# Editing a nanobody against a winged-helix transcriptional regulator

The target is a two-component transcriptional regulator of the winged helix family, from Pseudomonadota.

Target sequence: MFQIVTNDPVCPAAINNSKINKSMHKSEDTQRILIVDDDCALRELVTDYLSMSGFLVFTAGDGQSMRAVLNEHSVDLVVMDLMLPGEDGLSLLRWLREQHGPPVIIVSARGDEVDRVVGLEMGADDYLAKPFGPRELLARIRAVIRRSSEPETGVEEKVLAFGPFRLHLNSHVMSRDGAEVPLTFGEFNLLRVFLEHANQVLSRDHLISLLKGYERSPYDRSIDVRVTRLRRKIEPKPDSPVYLRTVWGEGYLFTPRGDENP

Starting nanobody, numbered sequentially along the chain: QVQLVESGGGLVQPGGSLRLSCAASGITIDDYLGGWYRQAPGKQRELVARSADPDLTIYADSVKGRFTISRDNDKSTVYLQMNSLKPEDTAVYYCNILLTDEESGRGYSSWGQGTQVTVSS

Co-folded model of the target and the binder:
């Protein structure tokens, strides 16, 4: 049974998610995310998506609830809307930084450039504009958690490159000619595996084995869907791929050089 | 405004199959979470299945391996294929869609009116 933990008195009460935690066997490796937003339906959407993606999710609708959750639970990352009832989000961000709390992604409405700049200068680890998709949020969560778990000294942005693309391993971001190209977590992982095994034909079983280093439960049919979606994002013509090719009867082949004779 | 219409419920013998459909209107983006819940008499509504995309799904333990959630984004329709039905599956089944509004960024949770599934003993 899928349940949401919440301390928000203005939303319908949620049943404790203890059964979900047991069924997922999320021990010490489970990342704990706190979502702070007064929008009940948005919290539910994000909670469901992140929980399906392997996180333990807590929610709060205001600053008081946020503090209560942080006092009761260990949290690895906070996603916080700047527009909250009562105490504003920038004040909460300041409080959180003074407590040496977990990393923070701030969320604000489109066009609030001032709040974004101020929030990042006050120590937010990333920014996300509304409206956003849950896939983009997941990618930013993964990137922030990875950065905060690595030593600051010796932080070299590890980059895998092909054509105009740069895949930034620490931040979980892909760029094309310097502009960000959004990838889902699954798309990122698959492309990473292909780049790490460039010019090798990889069967679906082999791809699943390699993906286990990055994901909880990869399975055969998700590979083909991800390949299709990746081609739409990296291929000049998805129907005639030059990077991510099918080798019929054997699997997939990634050729970073693409067409050697452009 | 999102409107949901469920269909496909009915009376079936144990071991039988049904396919529920949830047609959504008013959705302007494909980035939504589809889901099915059920509520038996005297019990709380419980999650049956949730889907974000074809490879990101979750099922209640009681239906895992028997039920399959799927979606057709071209028709904005969410399906629940129910196989090997048991009397314990008797309930009203509700479709649920979670999405964000493209303009405001607000979340919406929309529910259908429900369709009855009865598995006769």

All structures and binding effects described here are predicted by computation, not measured in a laboratory.

## Trial 1: tyrosine in place of Ile58

The binder's Ile58, in CDR2, rests against target Met52. With tyrosine here, would predicted binding get stronger?

Result: Yes, it is predicted to strengthen, and this becomes the best design so far. Tyr58 keeps Met52, reaches target Ile20 and Ser23, and hydrogen-bonds to the serine. The binder shifts, bringing its framework Leu47 against Ile20 but breaking its Asp31 salt bridge to target Arg135. The longer, largely nonpolar side chain probably helps by covering more hydrophobic surface.

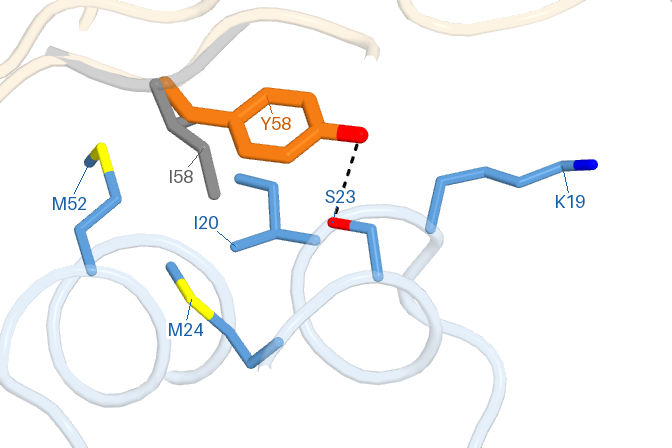
Tyrosine (orange) in place of Ile58 (gray), with target Lys19, Ile20, Ser23, Met24 and Met52 (blue). In every panel, a dashed line is a polar contact in that particular model; the text counts only contacts that most of the models share.

## Trial 2: threonine in place of Ile29

The binder's Ile29, in CDR1, has no lasting contact with the target. Is it true that threonine would leave predicted binding unaffected?

Result: Yes, essentially unaffected, so Ile29 stays. Threonine makes no lasting contact either, which probably explains the indifference. A shift in pose restores the salt bridge from binder Asp31 to target Arg135, at the expense of contacts with target Arg216.

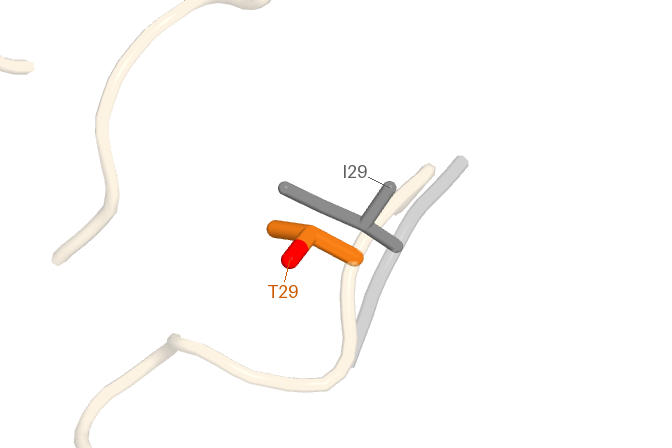
Threonine in place of Ile29, with no target residue near enough to draw.

## Trial 3: methionine in place of Glu102

In CDR3, the backbone of Glu102 hydrogen-bonds to that of target Phe185. How does methionine affect modelled recognition of the target?

Result: Modelled recognition looks essentially the same, and the edit is set aside. The pose moves, the hydrogen bond disappears, and Met102 settles against target Pro131. One modest contact seems to replace another.

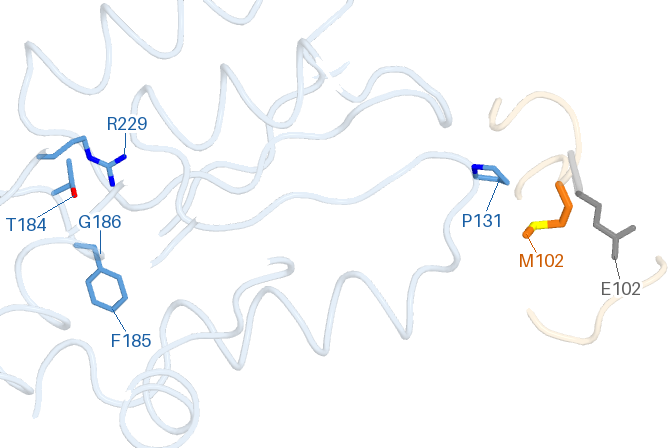
Methionine in place of Glu102, with target Pro131, Thr184 and Phe185.

## Trial 4: lysine in place of Asp53

In the best design so far, CDR2's Asp53 grazes target Tyr49, Arg135, Arg216 and Ser217. Evaluate lysine here: is the predicted binder better, worse or equivalent?

Result: A far worse binder is predicted, with no reliable placement on the target, so Asp53 stays. The likely cause is repulsion from putting a long, positive side chain near two arginines.

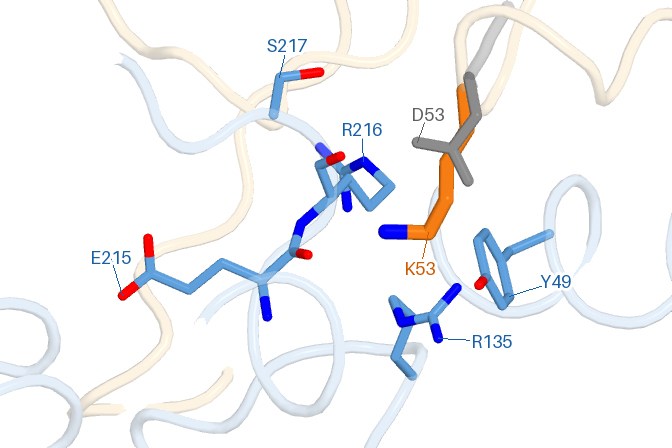
Lysine in place of Asp53, with target Tyr49, Arg135 and Arg216.

## Trial 5: tyrosine in place of Leu99, valine of Thr100, methionine of Glu102, arginine of Glu103

All four lie in CDR3. Leu99 brushes target Leu45, Thr100 brushes Leu42 and Leu45, and Glu103 brushes Pro131 and Thr184. Glu102 has its backbone bond to Phe185. In the model, do these edits tighten or loosen the complex?

Result: They tighten the modelled complex, and all four join Tyr58 in the best design so far. In the shifted pose, Met102 lies against target Pro131 and Val100 lightly meets Leu42, Leu45, Pro131 and Phe132. Tyr99 still only brushes Leu45, and Arg103 has no lasting partner. A less polar loop surface may suit this hydrophobic patch, but no single edit can be credited.

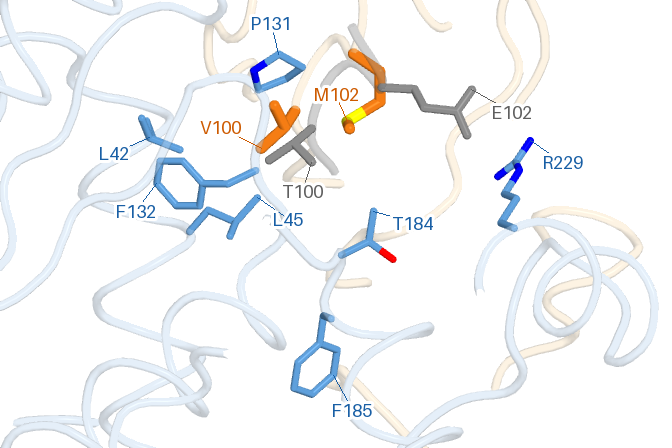
Valine in place of Thr100 and methionine in place of Glu102, with target Leu42, Leu45, Pro131 and Phe132.

## Trial 6: glutamate in place of Met102

The binder's Met102 leans on target Pro131. With the original glutamate back, would predicted binding get stronger?

Result: No, predicted binding stays about the same, and Met102 is kept. Glutamate only skims Pro131. Together with trial 3, this suggests that the gain in trial 5 comes from among the other three edits.

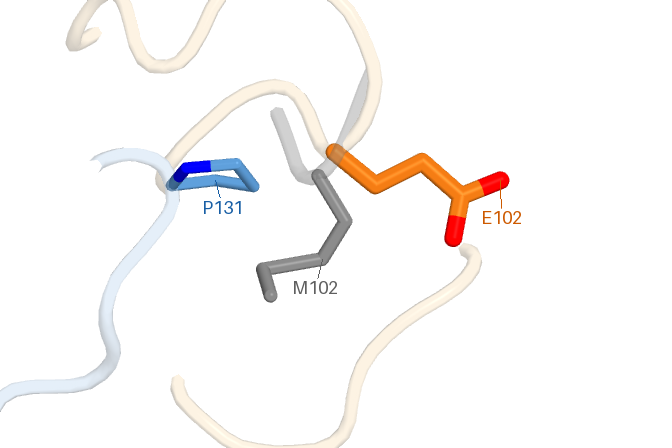
Glutamate in place of Met102, with target Pro131.

## Trial 7: tyrosine in place of Asp30 and Asp31, phenylalanine of Leu56 and Leu98

In CDR1, Asp30 has no regular partner and Asp31 touches target Pro134. CDR2's Leu56 sits against target Tyr49 and Met52, and CDR3's Leu98 against Glu44 and Leu45. Is it true that these edits would leave predicted binding unaffected?

Result: No, predicted binding drops sharply, and the edits are discarded. No dependable pose emerges. Rigid rings may not fit where the two leucines already meet the target's helix, though the four effects cannot be separated.

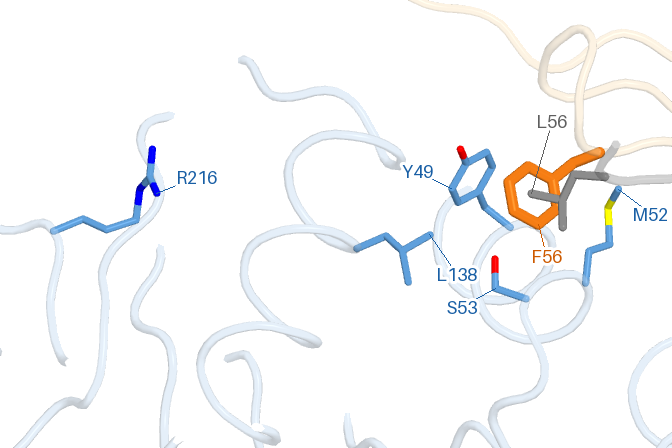
Phenylalanine in place of Leu56, with target Tyr49, Met52 and Ser53.

## Trial 8: asparagine in place of Asp53

The binder's Asp53 now forms a salt bridge with target Arg135. What does asparagine do to modelled recognition?

Result: Modelled recognition is essentially the same, and Asp53 remains. The pose shifts and Asn53 holds no lasting contact, so the bridge appears dispensable. The loss with lysine in trial 4 therefore probably reflects added positive charge or length more than the missing acid.

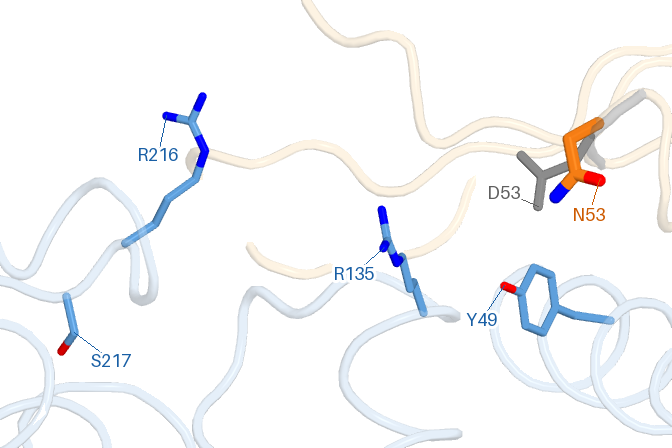
Asparagine in place of Asp53, with target Tyr49, Arg135 and Arg216.

## Trial 9: methionine in place of Tyr58

The binder's Tyr58 now lies across target Lys19, Ile20 and Met52. Evaluate methionine: better, worse or equivalent in the prediction?

Result: The predicted binder is equivalent, and Tyr58 stays. In a shifted pose, Met58 touches target Phe2, Asp48 and Met52. Neither a ring nor a hydroxyl seems necessary; what both residues offer over isoleucine may be nonpolar reach.

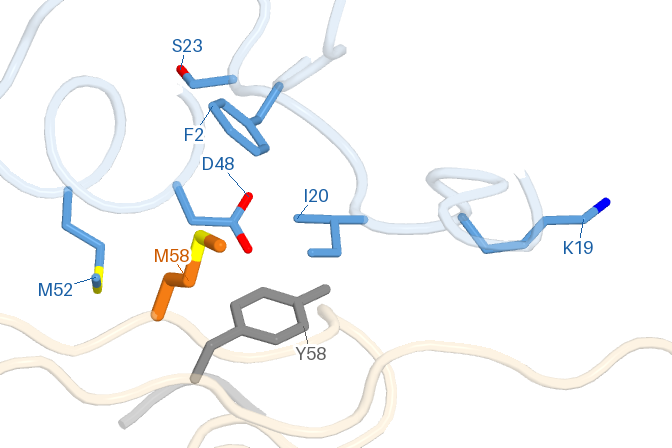
Methionine in place of Tyr58, with target Phe2, Ile20, Asp48 and Met52.

## Trial 10: phenylalanine in place of Asp31, glutamate of Asp55, lysine of Tyr58, arginine of Tyr99

The binder's Asp31 touches target Pro134, and its Asp55, in CDR2, has no regular partner. Tyr58 covers target Lys19, Ile20 and Met52, while Tyr99 brushes Leu45. Do these edits tighten or loosen the modelled complex?

Result: They loosen the modelled complex and are dropped. Phe31 adds target Tyr49, and Glu55 and Arg99 touch little or nothing, as before. Lys58 keeps only Met52, and the binder's Leu47 and Arg50 also leave Ile20 as the pose moves. Uncovering that hydrophobic patch is a plausible cause, though lysine is not tested alone.

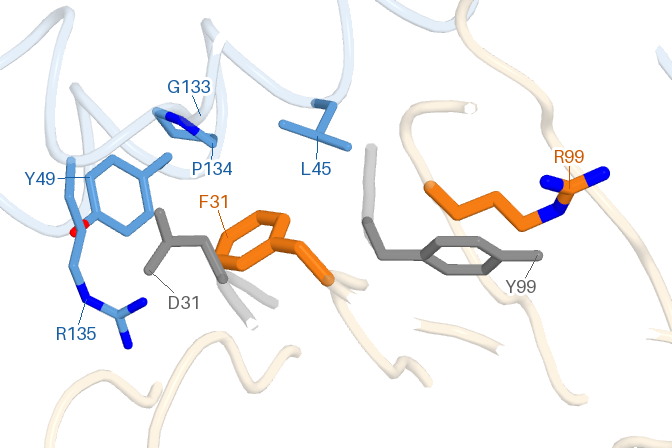
Phenylalanine in place of Asp31 and arginine in place of Tyr99, with target Leu45, Tyr49 and Pro134.

## Trial 11: serine in place of Gly105

CDR3's Gly105 skims target Asp39, Leu42, Lys130 and Pro131. If the binder carried serine here, would predicted binding get stronger?

Result: No, predicted binding stays about the same, so glycine remains. Ser105 fits against Lys130 and Pro131, while binder Arg50 loses target Ile20. There seems to be room for a small side chain, but little to gain from it.

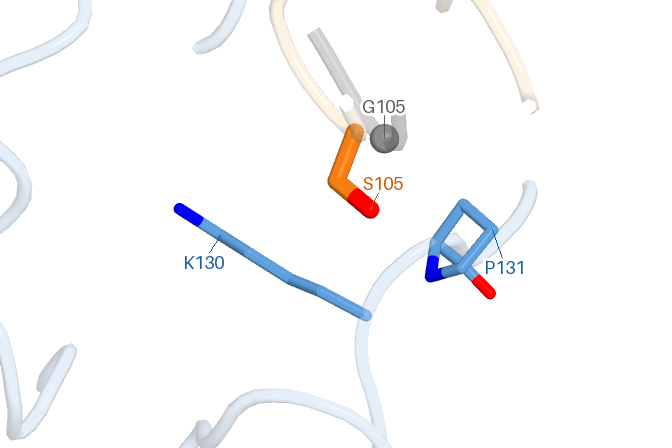
Serine in place of Gly105, with target Lys130 and Pro131.

## Trial 12: phenylalanine in place of Tyr58, aspartate of Leu98, arginine of Tyr99 and Gly107

The binder's Tyr58 covers target Lys19, Ile20 and Met52, Leu98 meets Glu44 and Leu45, and Tyr99 brushes Leu45. The backbone of CDR3's Gly107 hydrogen-bonds to target Asp39. Is it true that these edits would leave predicted binding unaffected?

Result: No, predicted binding falls steeply, no trustworthy pose remains, and none is kept. Asp98 would put a negative charge beside target Glu44 and remove nonpolar contact with Leu45, while Arg107 could distort a close backbone approach. Either might explain the loss, but neither is isolated.

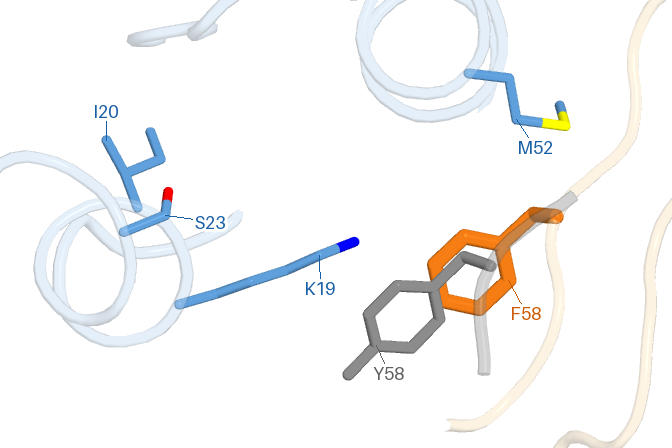
Phenylalanine in place of Tyr58, with target Lys19, Ile20, Ser23 and Met52.

## Trial 13: tyrosine in place of Asp55

The binder's Asp55 has no persistent contact with the target. How does tyrosine here affect modelled recognition?

Result: Modelled recognition looks essentially the same, and Asp55 stays. The ring finds no partner either, suggesting that this position lies outside the working interface.

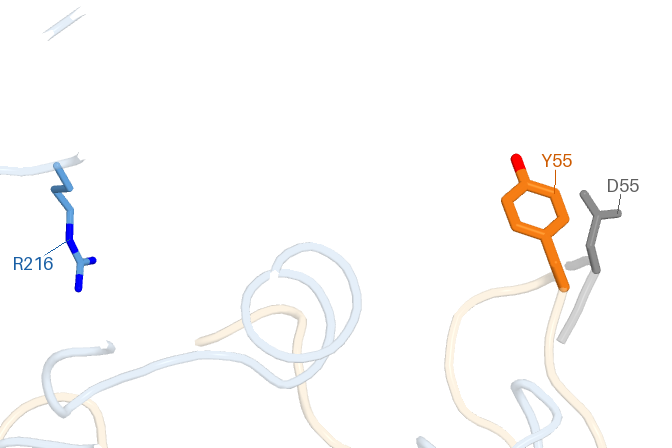
Tyrosine in place of Asp55, with target Arg216.

## Trial 14: threonine in place of Asp31, aspartate of Leu56, glutamate of Gly105, tyrosine of Ser109

The binder's Asp31 touches target Pro134, and Leu56 rests on Tyr49 and Met52. In CDR3, Gly105 skims target Asp39, Leu42, Lys130 and Pro131, and Ser109 skims Ala41 and Glu44. Evaluate these edits: is the predicted binder better, worse or equivalent?

Result: The predicted binder is much worse and cannot be placed reliably, so the edits are discarded. Asp56 would press a charge onto a hydrophobic surface, and Glu105 could repel target Asp39. The blame may be shared.

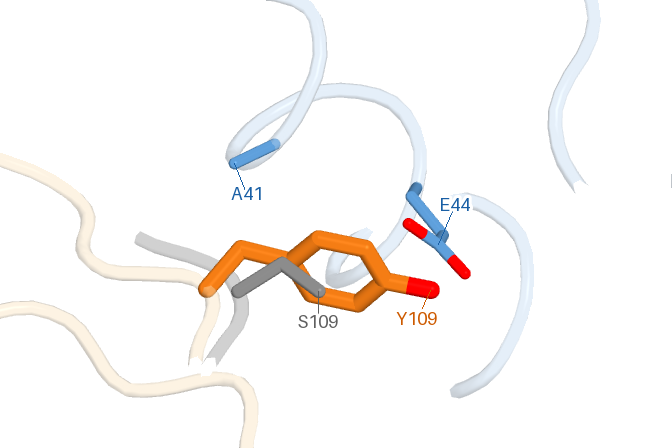
Tyrosine in place of Ser109, with target Ala41 and Glu44.

## Trial 15: phenylalanine in place of Leu98, asparagine of Gly105, valine of Arg106, glutamate of Ser109

Within CDR3, Leu98 meets target Glu44 and Leu45. Gly105 skims the surface around target Asp39 and Pro131, Arg106 grazes Asp39, and Ser109 grazes Ala41 and Glu44. In the model, do these edits tighten or loosen the complex?

Result: They loosen the modelled complex greatly, leaving no credible pose, and are dropped. Removing arginine and adding glutamate makes the loop more negative beside target Asp39 and Glu44, which may repel it. Phe98, shared with trial 7, is another suspect.

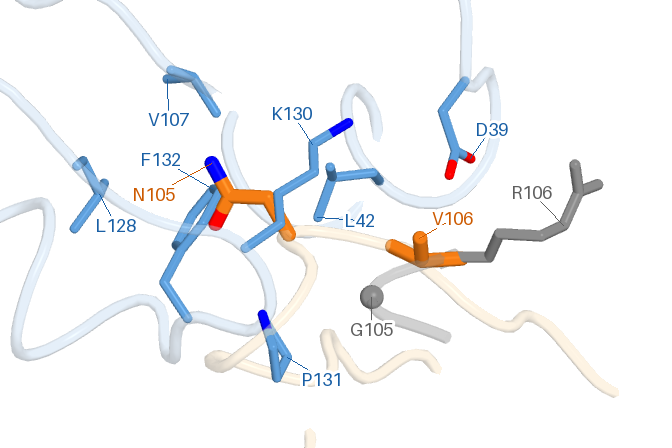
Asparagine in place of Gly105 and valine in place of Arg106, with target Asp39, Leu42, Lys130 and Pro131.

## Trial 16: glutamine in place of Leu33 and Tyr58, serine of Arg50, leucine of Tyr108

CDR1's Leu33 nestles against target Leu45, Asp48 and Tyr49. CDR2's Arg50 forms salt bridges with target Glu44 and Asp48 and touches Ile20 and Met52. Tyr58 covers target Lys19, Ile20 and Met52, and CDR3's Tyr108 grazes Ala41. With these edits, would predicted binding get stronger?

Result: No, predicted binding weakens greatly, and none is kept. In the shifted pose, Gln33 only brushes the leucine's partners, Ser50 loses both salt bridges, and Gln58 retains only Met52. Leu108 still grazes Ala41. Losing central packing and charge pairing together probably accounts for the drop.

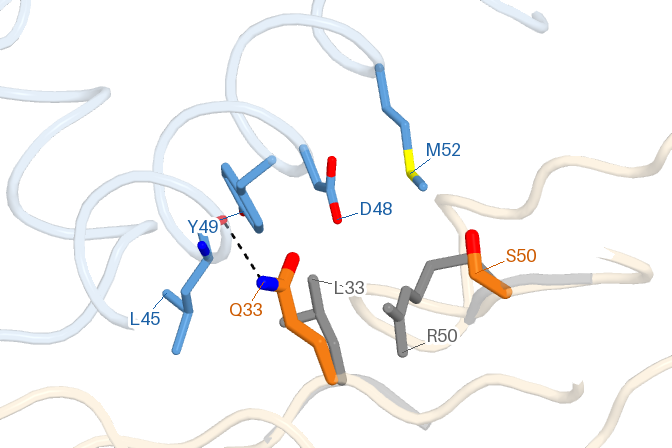
Glutamine in place of Leu33 and serine in place of Arg50, with target Leu45, Asp48, Tyr49 and Met52.

## Trial 17: histidine in place of Asp30, phenylalanine of Asp31, glutamine of Asp55, asparagine of Tyr99

The binder's Asp30 and Asp55 have no regular partners, its Asp31 touches target Pro134, and its Tyr99 brushes Leu45. Is it true that these edits would leave predicted binding unaffected?

Result: Yes, essentially unaffected, so the best design so far stands. His30, Phe31 and Gln55 make no lasting contacts, and Asn99 still brushes Leu45. The pose shifts, bringing binder Tyr32 against target Leu45, Gly133 and Pro134, which may compensate for anything lost. These positions appear peripheral.

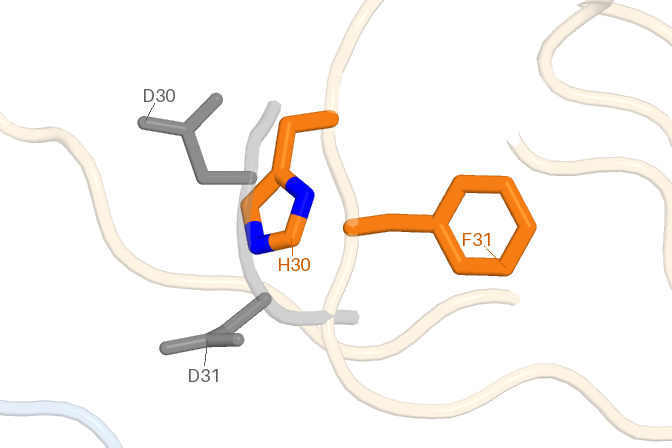
Histidine in place of Asp30 and phenylalanine in place of Asp31, with no target residue near enough to draw.

## The best design overall

The design from trial 5 carries Tyr58, Tyr99, Val100, Met102 and Arg103. It is predicted to bind far better than the starting nanobody, with a confidently modelled interface.

Final sequence: QVQLVESGGGLVQPGGSLRLSCAASGITIDDYLGGWYRQAPGKQRELVARSADPDLTYYADSVKGRFTISRDNDKSTVYLQMNSLKPEDTAVYYCNILYVDMRSGRGYSSWGQGTQVTVSS

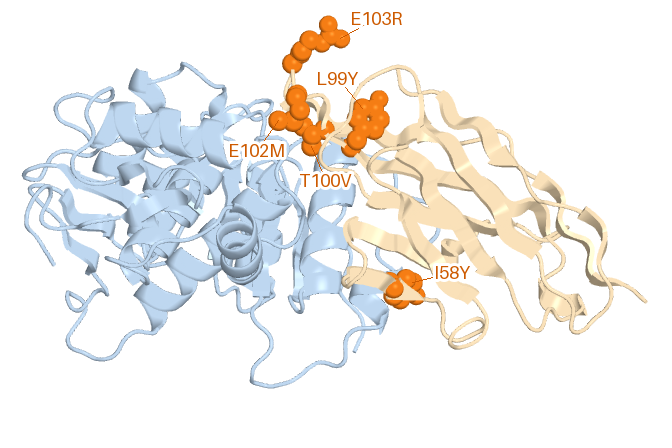
The final complex, with the target pale blue, the binder pale orange and the changed side chains as orange spheres.

## What this target wants from a binder

The predictions favor nonpolar cover for the target's helical face around Leu45, Tyr49 and Met52, supplied by binder leucines 33, 56 and 98. Binder Arg50 pairs with target Glu44 and Asp48, and the Gly107 backbone bonds to target Asp39. These five binder residues change only in groups, but every such group fares far worse, so keeping them is the safer choice.

At binder position 58, the predictions favor a long, largely nonpolar side chain: tyrosine improves on isoleucine, and methionine matches tyrosine. The CDR3 combination of Tyr99, Val100 and Arg103 is favored as a set. Position 53 accepts aspartate or asparagine, while 29, 55 and 102 tolerate their tested replacements and 105 accepts serine.

The clearest thing to avoid is lysine at binder position 53, near target Arg135 and Arg216. More tentatively, the predictions disfavor polar or charged replacements at 33, 56, 58 and 98, phenylalanine at 56 or 98, and added negative charge in CDR3 near target Asp39 and Glu44.